# Redesigning a minibinder for a TIM barrel domain, one mutant at a time

The target is the xylose isomerase-like TIM barrel domain-containing protein from *Hyperthermus butylicus*.

Target sequence: MPEVQERTVKALVAAVRKAREAGAEIFNLHIGWRVWMDHRDIEQAAEVIKKLLEAAPDIVVTLETMYTRRMLGTFEDIRAIMEAVGSDRLRGS

Starting minibinder: SEEEEERRIEAIIAALEEEAEEAEEGEDEDDEEDRFFIRLAKSIIRNLIRLVRRILRRVRRRRRRQ

Predicted starting complex, target first:
Amino acid sequence: MPEVQERTVKALVAAVRKAREAGAEIFNLHIGWRVWMDHRDIEQAAEVIKKLLEAAPDIVVTLETMYTRRMLGTFEDIRAIMEAVGSDRLRGS
Amino acid sequence: SEEEEERRIEAIIAALEEEAEEAEEGEDEDDEEDRFFIRLAKSIIRNLIRLVRRILRRVRRRRRRQ
């Protein structure tokens, strides 16, 4: 449903701006849980991260590795997300 | 002042926790894509709370040393 996605992105953008207001300049993030266990997890995560970077153009996002079976976070996952996003402000950690 | 900075950061954390709770209310969605968005947003907001809490701890340490 587009309404759910739009509301969720709006809330996330607001949260990113609040964290920046607190003085955060480097957002060191763990990505989160997989749903599909395939490439769609990568593609959707990349779309959300693009929106974060747009919402706060003066931040850098770093993605931490996580090696939990049901979560995005292997080196390969992070590389794939970085390639899909293609931003100087997204880095591996 | 450092007292005002601490209160501001505490208010930011409270606002972020409210956002995380609102995201949890949407987790029962049937649509796989909607569930992914909600789960990812919740995960990211929780990471941001952790980050801002780290900043708050630094502010509190500075105040205690004064």

Every structure and every binding outcome below was computed from modeled complexes of the two proteins; none was measured.

## N47Q

The first mutant swapped asparagine for glutamine at binder position 47, on helix 2, and was predicted to bind more tightly than the starting design. N47 had rested against the target's L29 and hydrogen-bonded to the backbone of the target's H30. Q47 kept both interactions and also touched the H30 side chain. Glutamine has the same amide group on a longer side chain, so the extra reach probably helped. N47Q was carried forward as the running best.

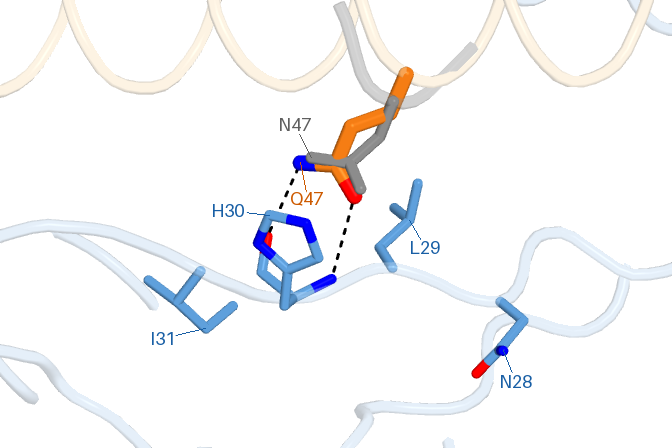
The N47Q swap, with the old binder side chain in gray, the new one in orange, and target residues N28, L29, H30 and I31 in blue. Only one of the repeated predictions is pictured each time, with dashes for its possible hydrogen bonds; the text goes by what most predictions agree on, which may be fewer bonds.

## R50T

Next, the arginine at binder position 50, also on helix 2, became threonine. This mutant was predicted to bind about as well as the running best, which therefore stayed as it was. Neither R50 nor T50 had a steady contact with the target. Trading a long, charged side chain for a short, neutral one would be expected to matter little where nothing is being touched. A hydrogen bond from the backbone of the binder's E33 to the target's Q44 did disappear, without a visible cost.

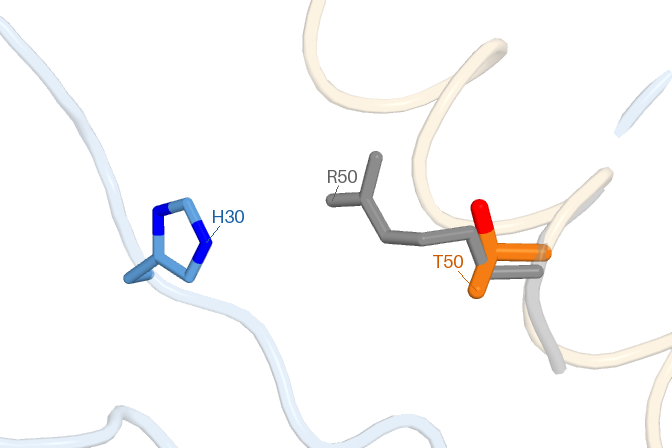
The R50T swap on the binder, drawn with target residue H30.

## F37V

At binder position 37, on helix 2, valine replaced phenylalanine, and the mutant was predicted to bind more tightly. The contacts alone don't explain why. F37 had touched Q5, T8, V9, V48 and K51 of the target, whereas the smaller V37 kept only Q5 and V48. The binder's I44 also lost its contact with the target's L29. The result does suggest that an aromatic ring isn't needed here, and that counting contacts can mislead. The running best now carried F37V alongside N47Q.

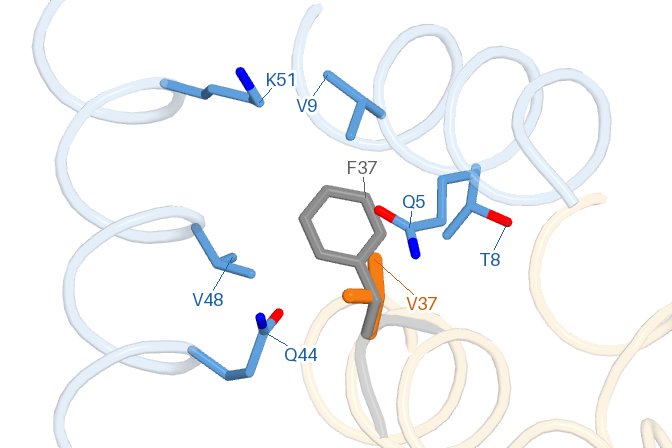
The F37V swap on the binder, with target residues Q5, T8, V9, Q44, V48 and K51.

## E29F/L40V/A41K

This mutant combined three binder swaps: E29F in the loop between the helices, and L40V and A41K on helix 2. It was predicted to bind far more weakly, so none of the three was kept. The binder settled into a different pose. F29 left the target's V4 for K18 and A19, V40 exchanged I31, A45 and V48 for F27, and K41 lost the contact A41 had made with L12. With the whole binder moved and three swaps made together, the blame can't be assigned to any one of them.

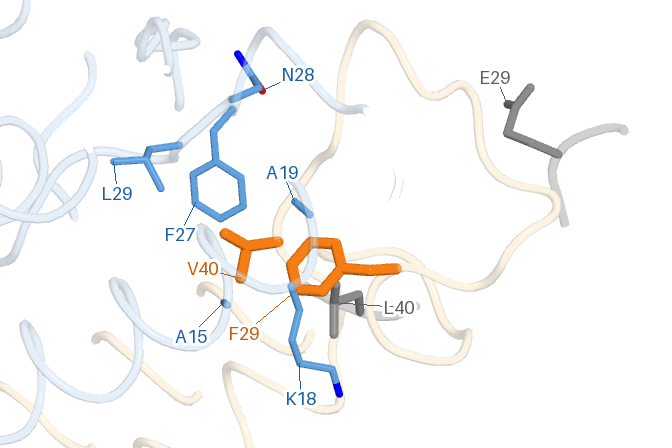
The L40V and E29F swaps, with the old binder laid onto the new pose and target residues A15, K18, A19, F27, N28 and L29 shown.

## I38V

Isoleucine 38, on the binder's helix 2, was shortened to valine. The mutant was predicted to bind about equally well, and the running best kept its isoleucine. I38 had touched V4 and T8 on the target, while V38 held on to T8 alone. Both side chains are greasy and branched, and they differ by a single carbon, so the loss of one contact was probably too small a change to register.

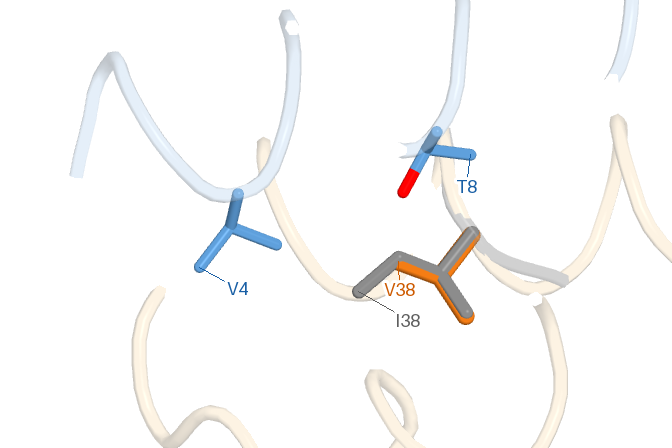
The I38V swap on the binder, beside target residues V4 and T8.

## A15E/E32P/L40M

Three binder swaps were made at once: A15E on helix 1, with E32P and L40M on helix 2. Together they were predicted to leave binding about the same, and the running best was unchanged. E15 still touched the target's K18, as A15 had. P32 kept W36 but lost the contact with V35 and the hydrogen bond to W36. M40 held I31, A45 and V48 and added I49. Methionine is about as greasy as leucine, which may be why it fitted, though small gains and losses among the three could have cancelled out.

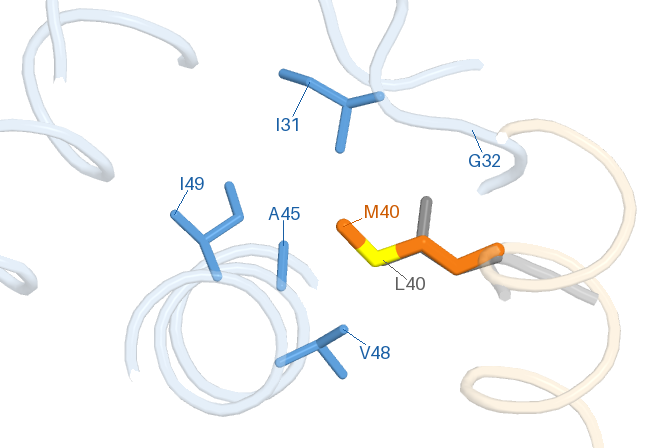
The L40M swap on the binder, near target residues I31, G32, A45, V48 and I49.

## F36I

Position 36, on the binder's helix 2, went from phenylalanine to isoleucine, and this mutant was predicted to bind more weakly. F36 had spread across V35, W36, D41, Q44 and A45 of the target. I36 reached only V35 and W36. The likeliest reason is size: isoleucine is smaller and has no flat ring, so it covered less of this patch. The running best kept F36.

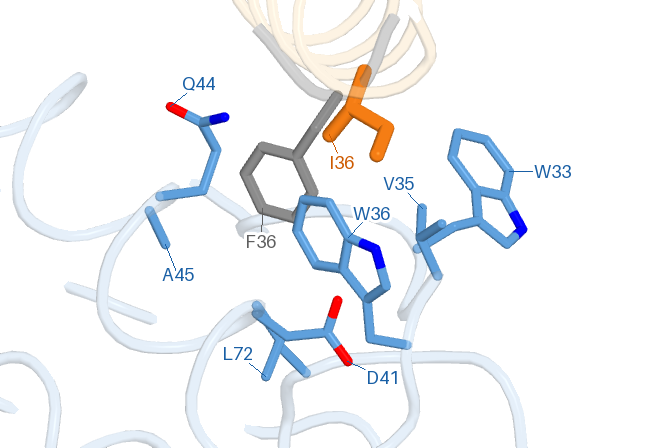
The F36I swap on the binder, with target residues W33, V35, W36, D41, Q44, A45 and L72.

## E19A

Glutamate 19, on the binder's helix 1, was cut back to alanine. The predicted binding was about the same, and E19 stayed in the running best. The glutamate had rested against two small target residues, A14 and A15; the alanine only brushed A11 and A15. Neither alanine on the target offers a side-chain partner for glutamate's charge, so removing that charge presumably gave up little.

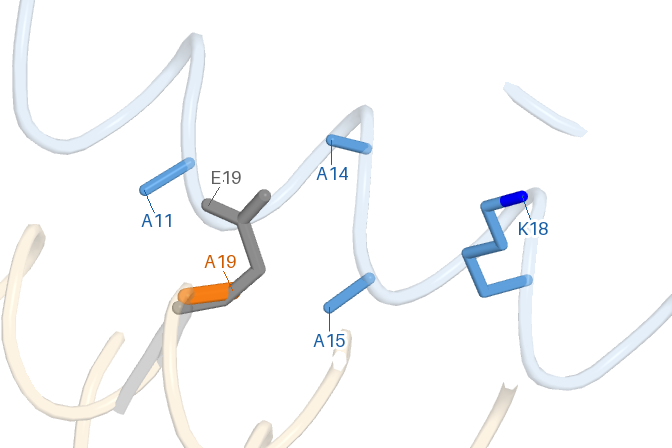
The E19A swap on the binder, beside target residues A11, A14, A15 and K18.

## Q47N

This mutant returned binder position 47 to asparagine, now in a design that also carried F37V. It was predicted to bind more weakly than the running best, so the glutamine stayed. N47 still touched the target's L29 but lost both its contact with H30 and the hydrogen bond to H30's backbone. The binder's S43 picked up hydrogen bonds to the backbones of H30 and I31, yet that didn't make up the difference. As with N47Q, the longer amide came out ahead, again most simply explained by its reach.

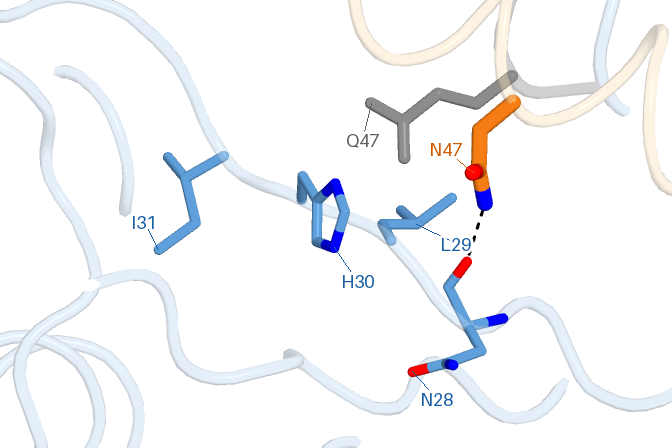
The Q47N swap on the binder, with target residues N28, L29, H30 and I31.

## A41Y

Alanine 41, on the binder's helix 2, was exchanged for the much larger tyrosine. The mutant was predicted to bind about as tightly as before, and A41 was retained. A41 had touched only L12 of the target, while Y41 reached T8 and A11 as well. Elsewhere, the binder's E19 lost A14 and A15, and its E33 lost a hydrogen bond to Q44. Those losses may have offset what the larger ring gained.

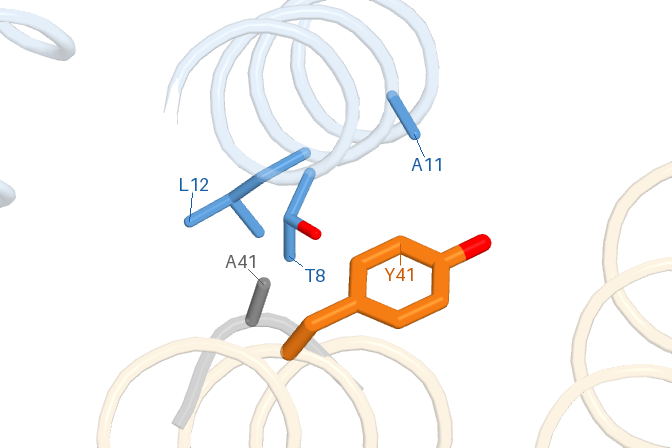
The A41Y swap on the binder, near target residues T8, A11 and L12.

## I12K

On the binder's helix 1, isoleucine 12 became lysine. The mutant was predicted to bind far more weakly, and the running best kept I12. The isoleucine had nestled against K18, E21 and A22 of the target. The lysine formed a salt bridge with E21 but lost K18 and A22, and the binder's R8 lost its hydrogen bond to the backbone of E21. One plausible reason is that a second positive charge near the target's K18 was unwelcome, and a single salt bridge didn't repay it.

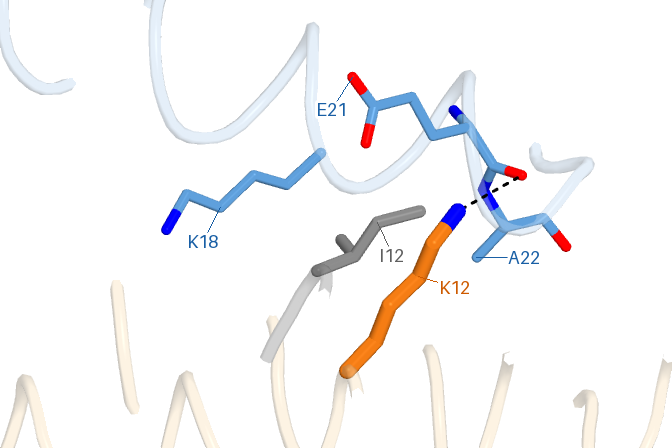
The I12K swap on the binder, with target residues K18, E21 and A22.

## I44M

Isoleucine 44, on the binder's helix 2, was replaced by methionine, with binding predicted to be about the same. I44 remained in the running best. It had touched the target's L12 and L52; M44 kept L12 and exchanged L52 for L29. One greasy side chain stood in for another of similar size, so an even result is unsurprising.

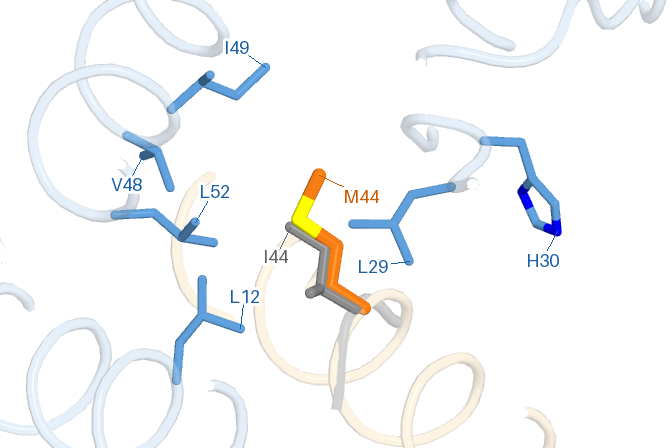
The I44M swap on the binder, beside target residues L12, L29, H30, V48, I49 and L52.

## E32P

Here E32P, seen earlier as part of a triple, was tested alone near the start of the binder's helix 2. Binding was again predicted to be about the same, and E32 stayed. Proline kept the contact with the target's W36 but gave up V35 and the hydrogen bond to W36. That bond therefore seems to contribute little to the predicted binding, perhaps because the contact with W36 survived without it.

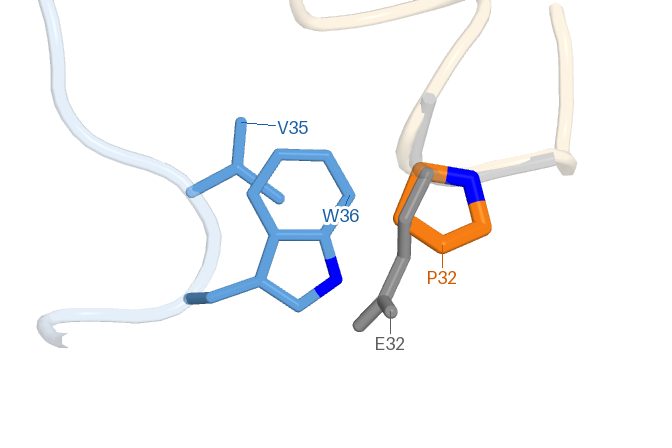
The E32P swap on the binder, with target residues V35 and W36.

## E19I/G26L/I44W

This mutant joined three binder swaps: E19I on helix 1, G26L in the loop, and I44W on helix 2. It was predicted to bind more tightly, and all three were carried forward. I19 kept A14 and A15 of the target and added A11. L26 touched T8, where G26 had no steady contact. W44 changed most, reaching L12, L29, I31, I49, L52, V61 and L63 and hydrogen-bonding to the backbones of H30 and I31. A large aromatic side chain among so many greasy neighbors is a likely contributor, but I44W was never tried alone, so the credit remains shared.

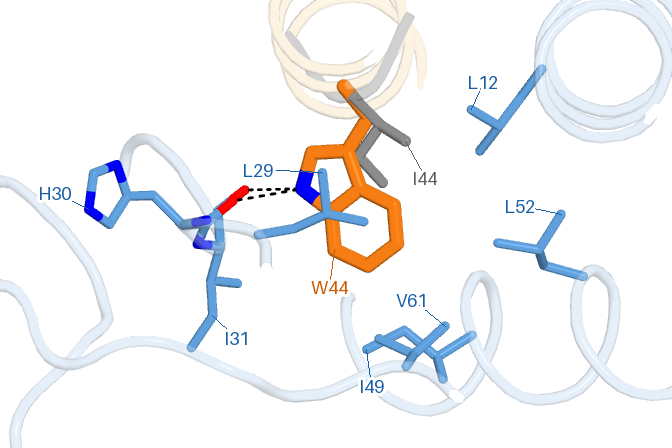
The I44W swap on the binder, surrounded by target residues L12, L29, H30, I31, I49, L52 and V61.

## D34E

Aspartate 34, on the binder's helix 2, was lengthened to glutamate. The predicted binding was about the same, and D34 was kept. Both side chains touched M1 and V4 of the target and hydrogen-bonded to the backbone of M1; only the aspartate also bonded to Q5. The two carry the same negative charge, which may be why one could replace the other at so little cost.

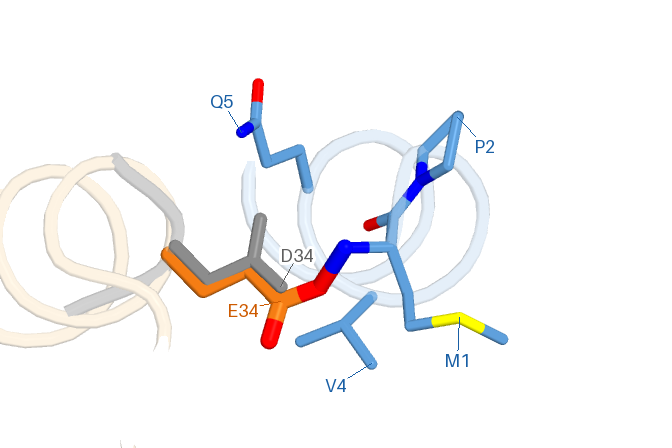
The D34E swap on the binder, near target residues M1, P2, V4 and Q5.

## V37M

Position 37 on the binder was revisited, this time going from valine to methionine. The mutant was predicted to bind about equally well, leaving V37 in place. M37 kept the target's Q5, T8 and V48 but lost Q44. The binder's L40 also lost I31 and V48, and its L51 lost F27. The contacts would suggest a weaker mutant, and they don't explain why the prediction held level.

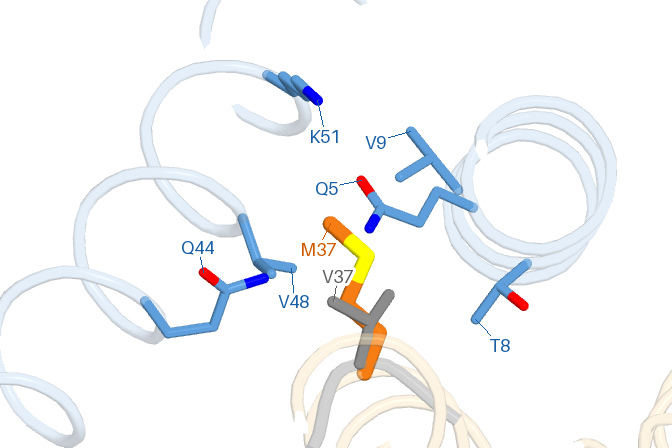
The V37M swap on the binder, with target residues Q5, T8, V9, Q44, V48 and K51.

## L51F

Leucine 51, farther along the binder's helix 2, became phenylalanine. Predicted binding was about the same, and the leucine stayed. L51 had touched the target's F27, whereas F51 turned up against A24 instead. The binder's L48 gained A19 while its I55 lost A22. One greasy contact was exchanged for another, which fits a result with no clear change.

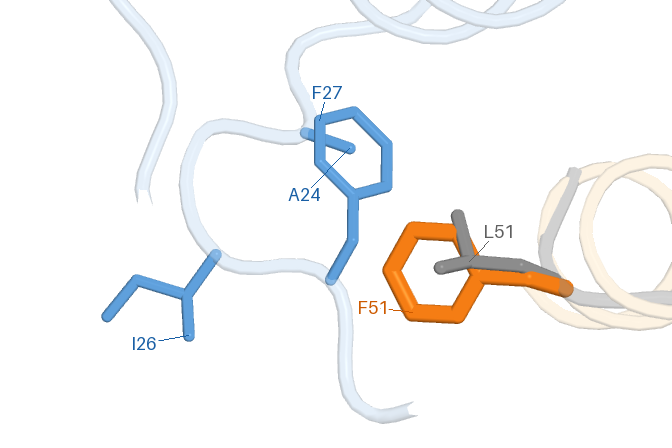
The L51F swap on the binder, beside target residues A24, I26 and F27.

## L26V/R39K/A41S

Three binder swaps came together: L26V in the loop, with R39K and A41S on helix 2. The mutant was predicted to bind far more weakly, and none was adopted. In the running best, L26 touched the target's T8, while R39 and A41 made only marginal contact. The modeling didn't settle on a trustworthy placement for the mutant, so there are no reliable new contacts to compare. Each swap looks mild on paper, and nothing here shows which one, or which combination, did the damage.

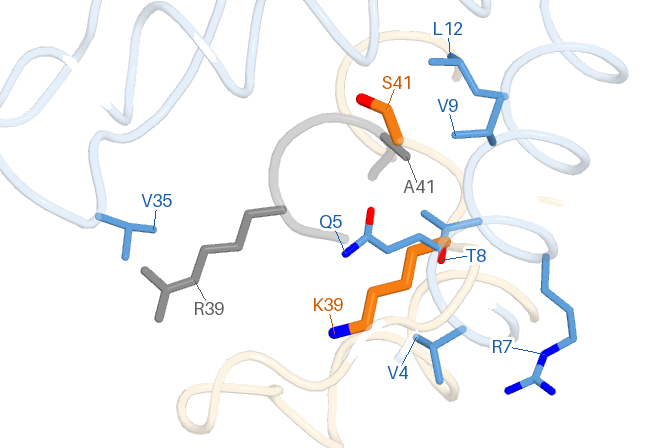
The A41S and R39K swaps, with the mutant laid onto the earlier design's pose and target residues V4, Q5, R7, T8, V9, L12 and V35 shown.

## L26Y

Leucine 26, in the binder's loop, was changed to tyrosine. The mutant was predicted to bind about as tightly, so L26 remained. The leucine had touched T8 on the target; the tyrosine kept T8 and added R7. Both are sizable side chains able to cover T8, which may be why they came out even.

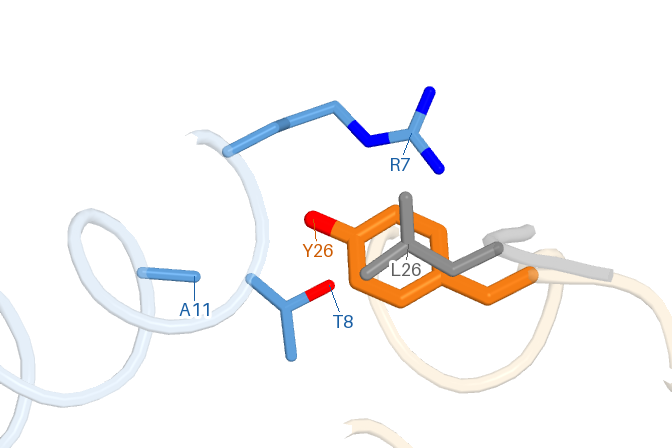
The L26Y swap on the binder, with target residues R7, T8 and A11.

## The best design

The best design was the E19I/G26L/I44W mutant, which also carried N47Q and F37V. It was predicted to bind far more tightly than the starting minibinder.

Final minibinder: SEEEEERRIEAIIAALEEIAEEAEELEDEDDEEDRFVIRLAKSWIRQLIRLVRRILRRVRRRRRRQ

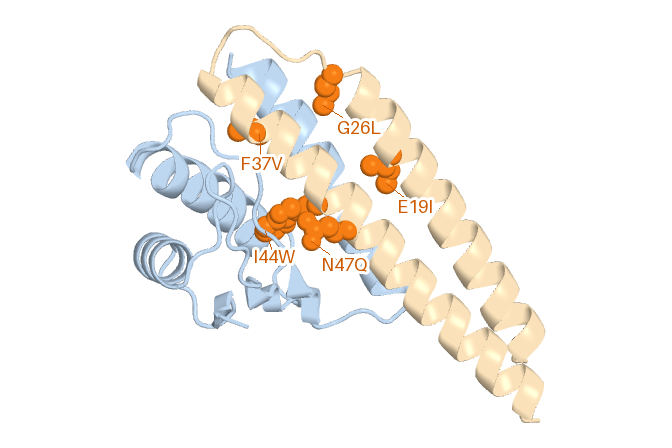
The whole final complex, with the target in pale blue, the binder in pale orange, and the side chains that differ from the start as orange spheres.

## What this target wants from a binder

The predictions favor a binder whose second helix carries most of the interface. Position 44 faces a greasy pocket formed by the target's L12, L29, I31, I49, L52, V61 and L63. Isoleucine and methionine were equals there; tryptophan fills the pocket far more fully, though its benefit was seen only alongside E19I and G26L.

Position 47 needs a polar side chain with reach. Glutamine beat asparagine in both comparisons, each time with the better hold on the target's H30. Position 36 calls for a broad aromatic to cover the patch around V35, W36, D41, Q44 and A45, since isoleucine fell short. Position 37 is better without phenylalanine, while valine and methionine serve equally.

On helix 1, position 12 should stay greasy: lysine there was heavily penalized, even with a salt bridge to the target's E21. Position 19 tolerated the loss of its charge, and isoleucine appeared there only in the winning trio.

Other positions are more forgiving. Position 34 accepted either acid, position 32 accepted proline, and positions 38 and 51 accepted other greasy side chains. In the loop, leucine and tyrosine were equivalent at position 26.

Two cautions carry more doubt. Lysine and serine at position 41 appeared only in triple mutants that fared far worse, whereas tyrosine alone was harmless. Valine at position 40 was in one of those triples too, while methionine there was tolerated in another combination. Those substitutions are best tested singly before being ruled out.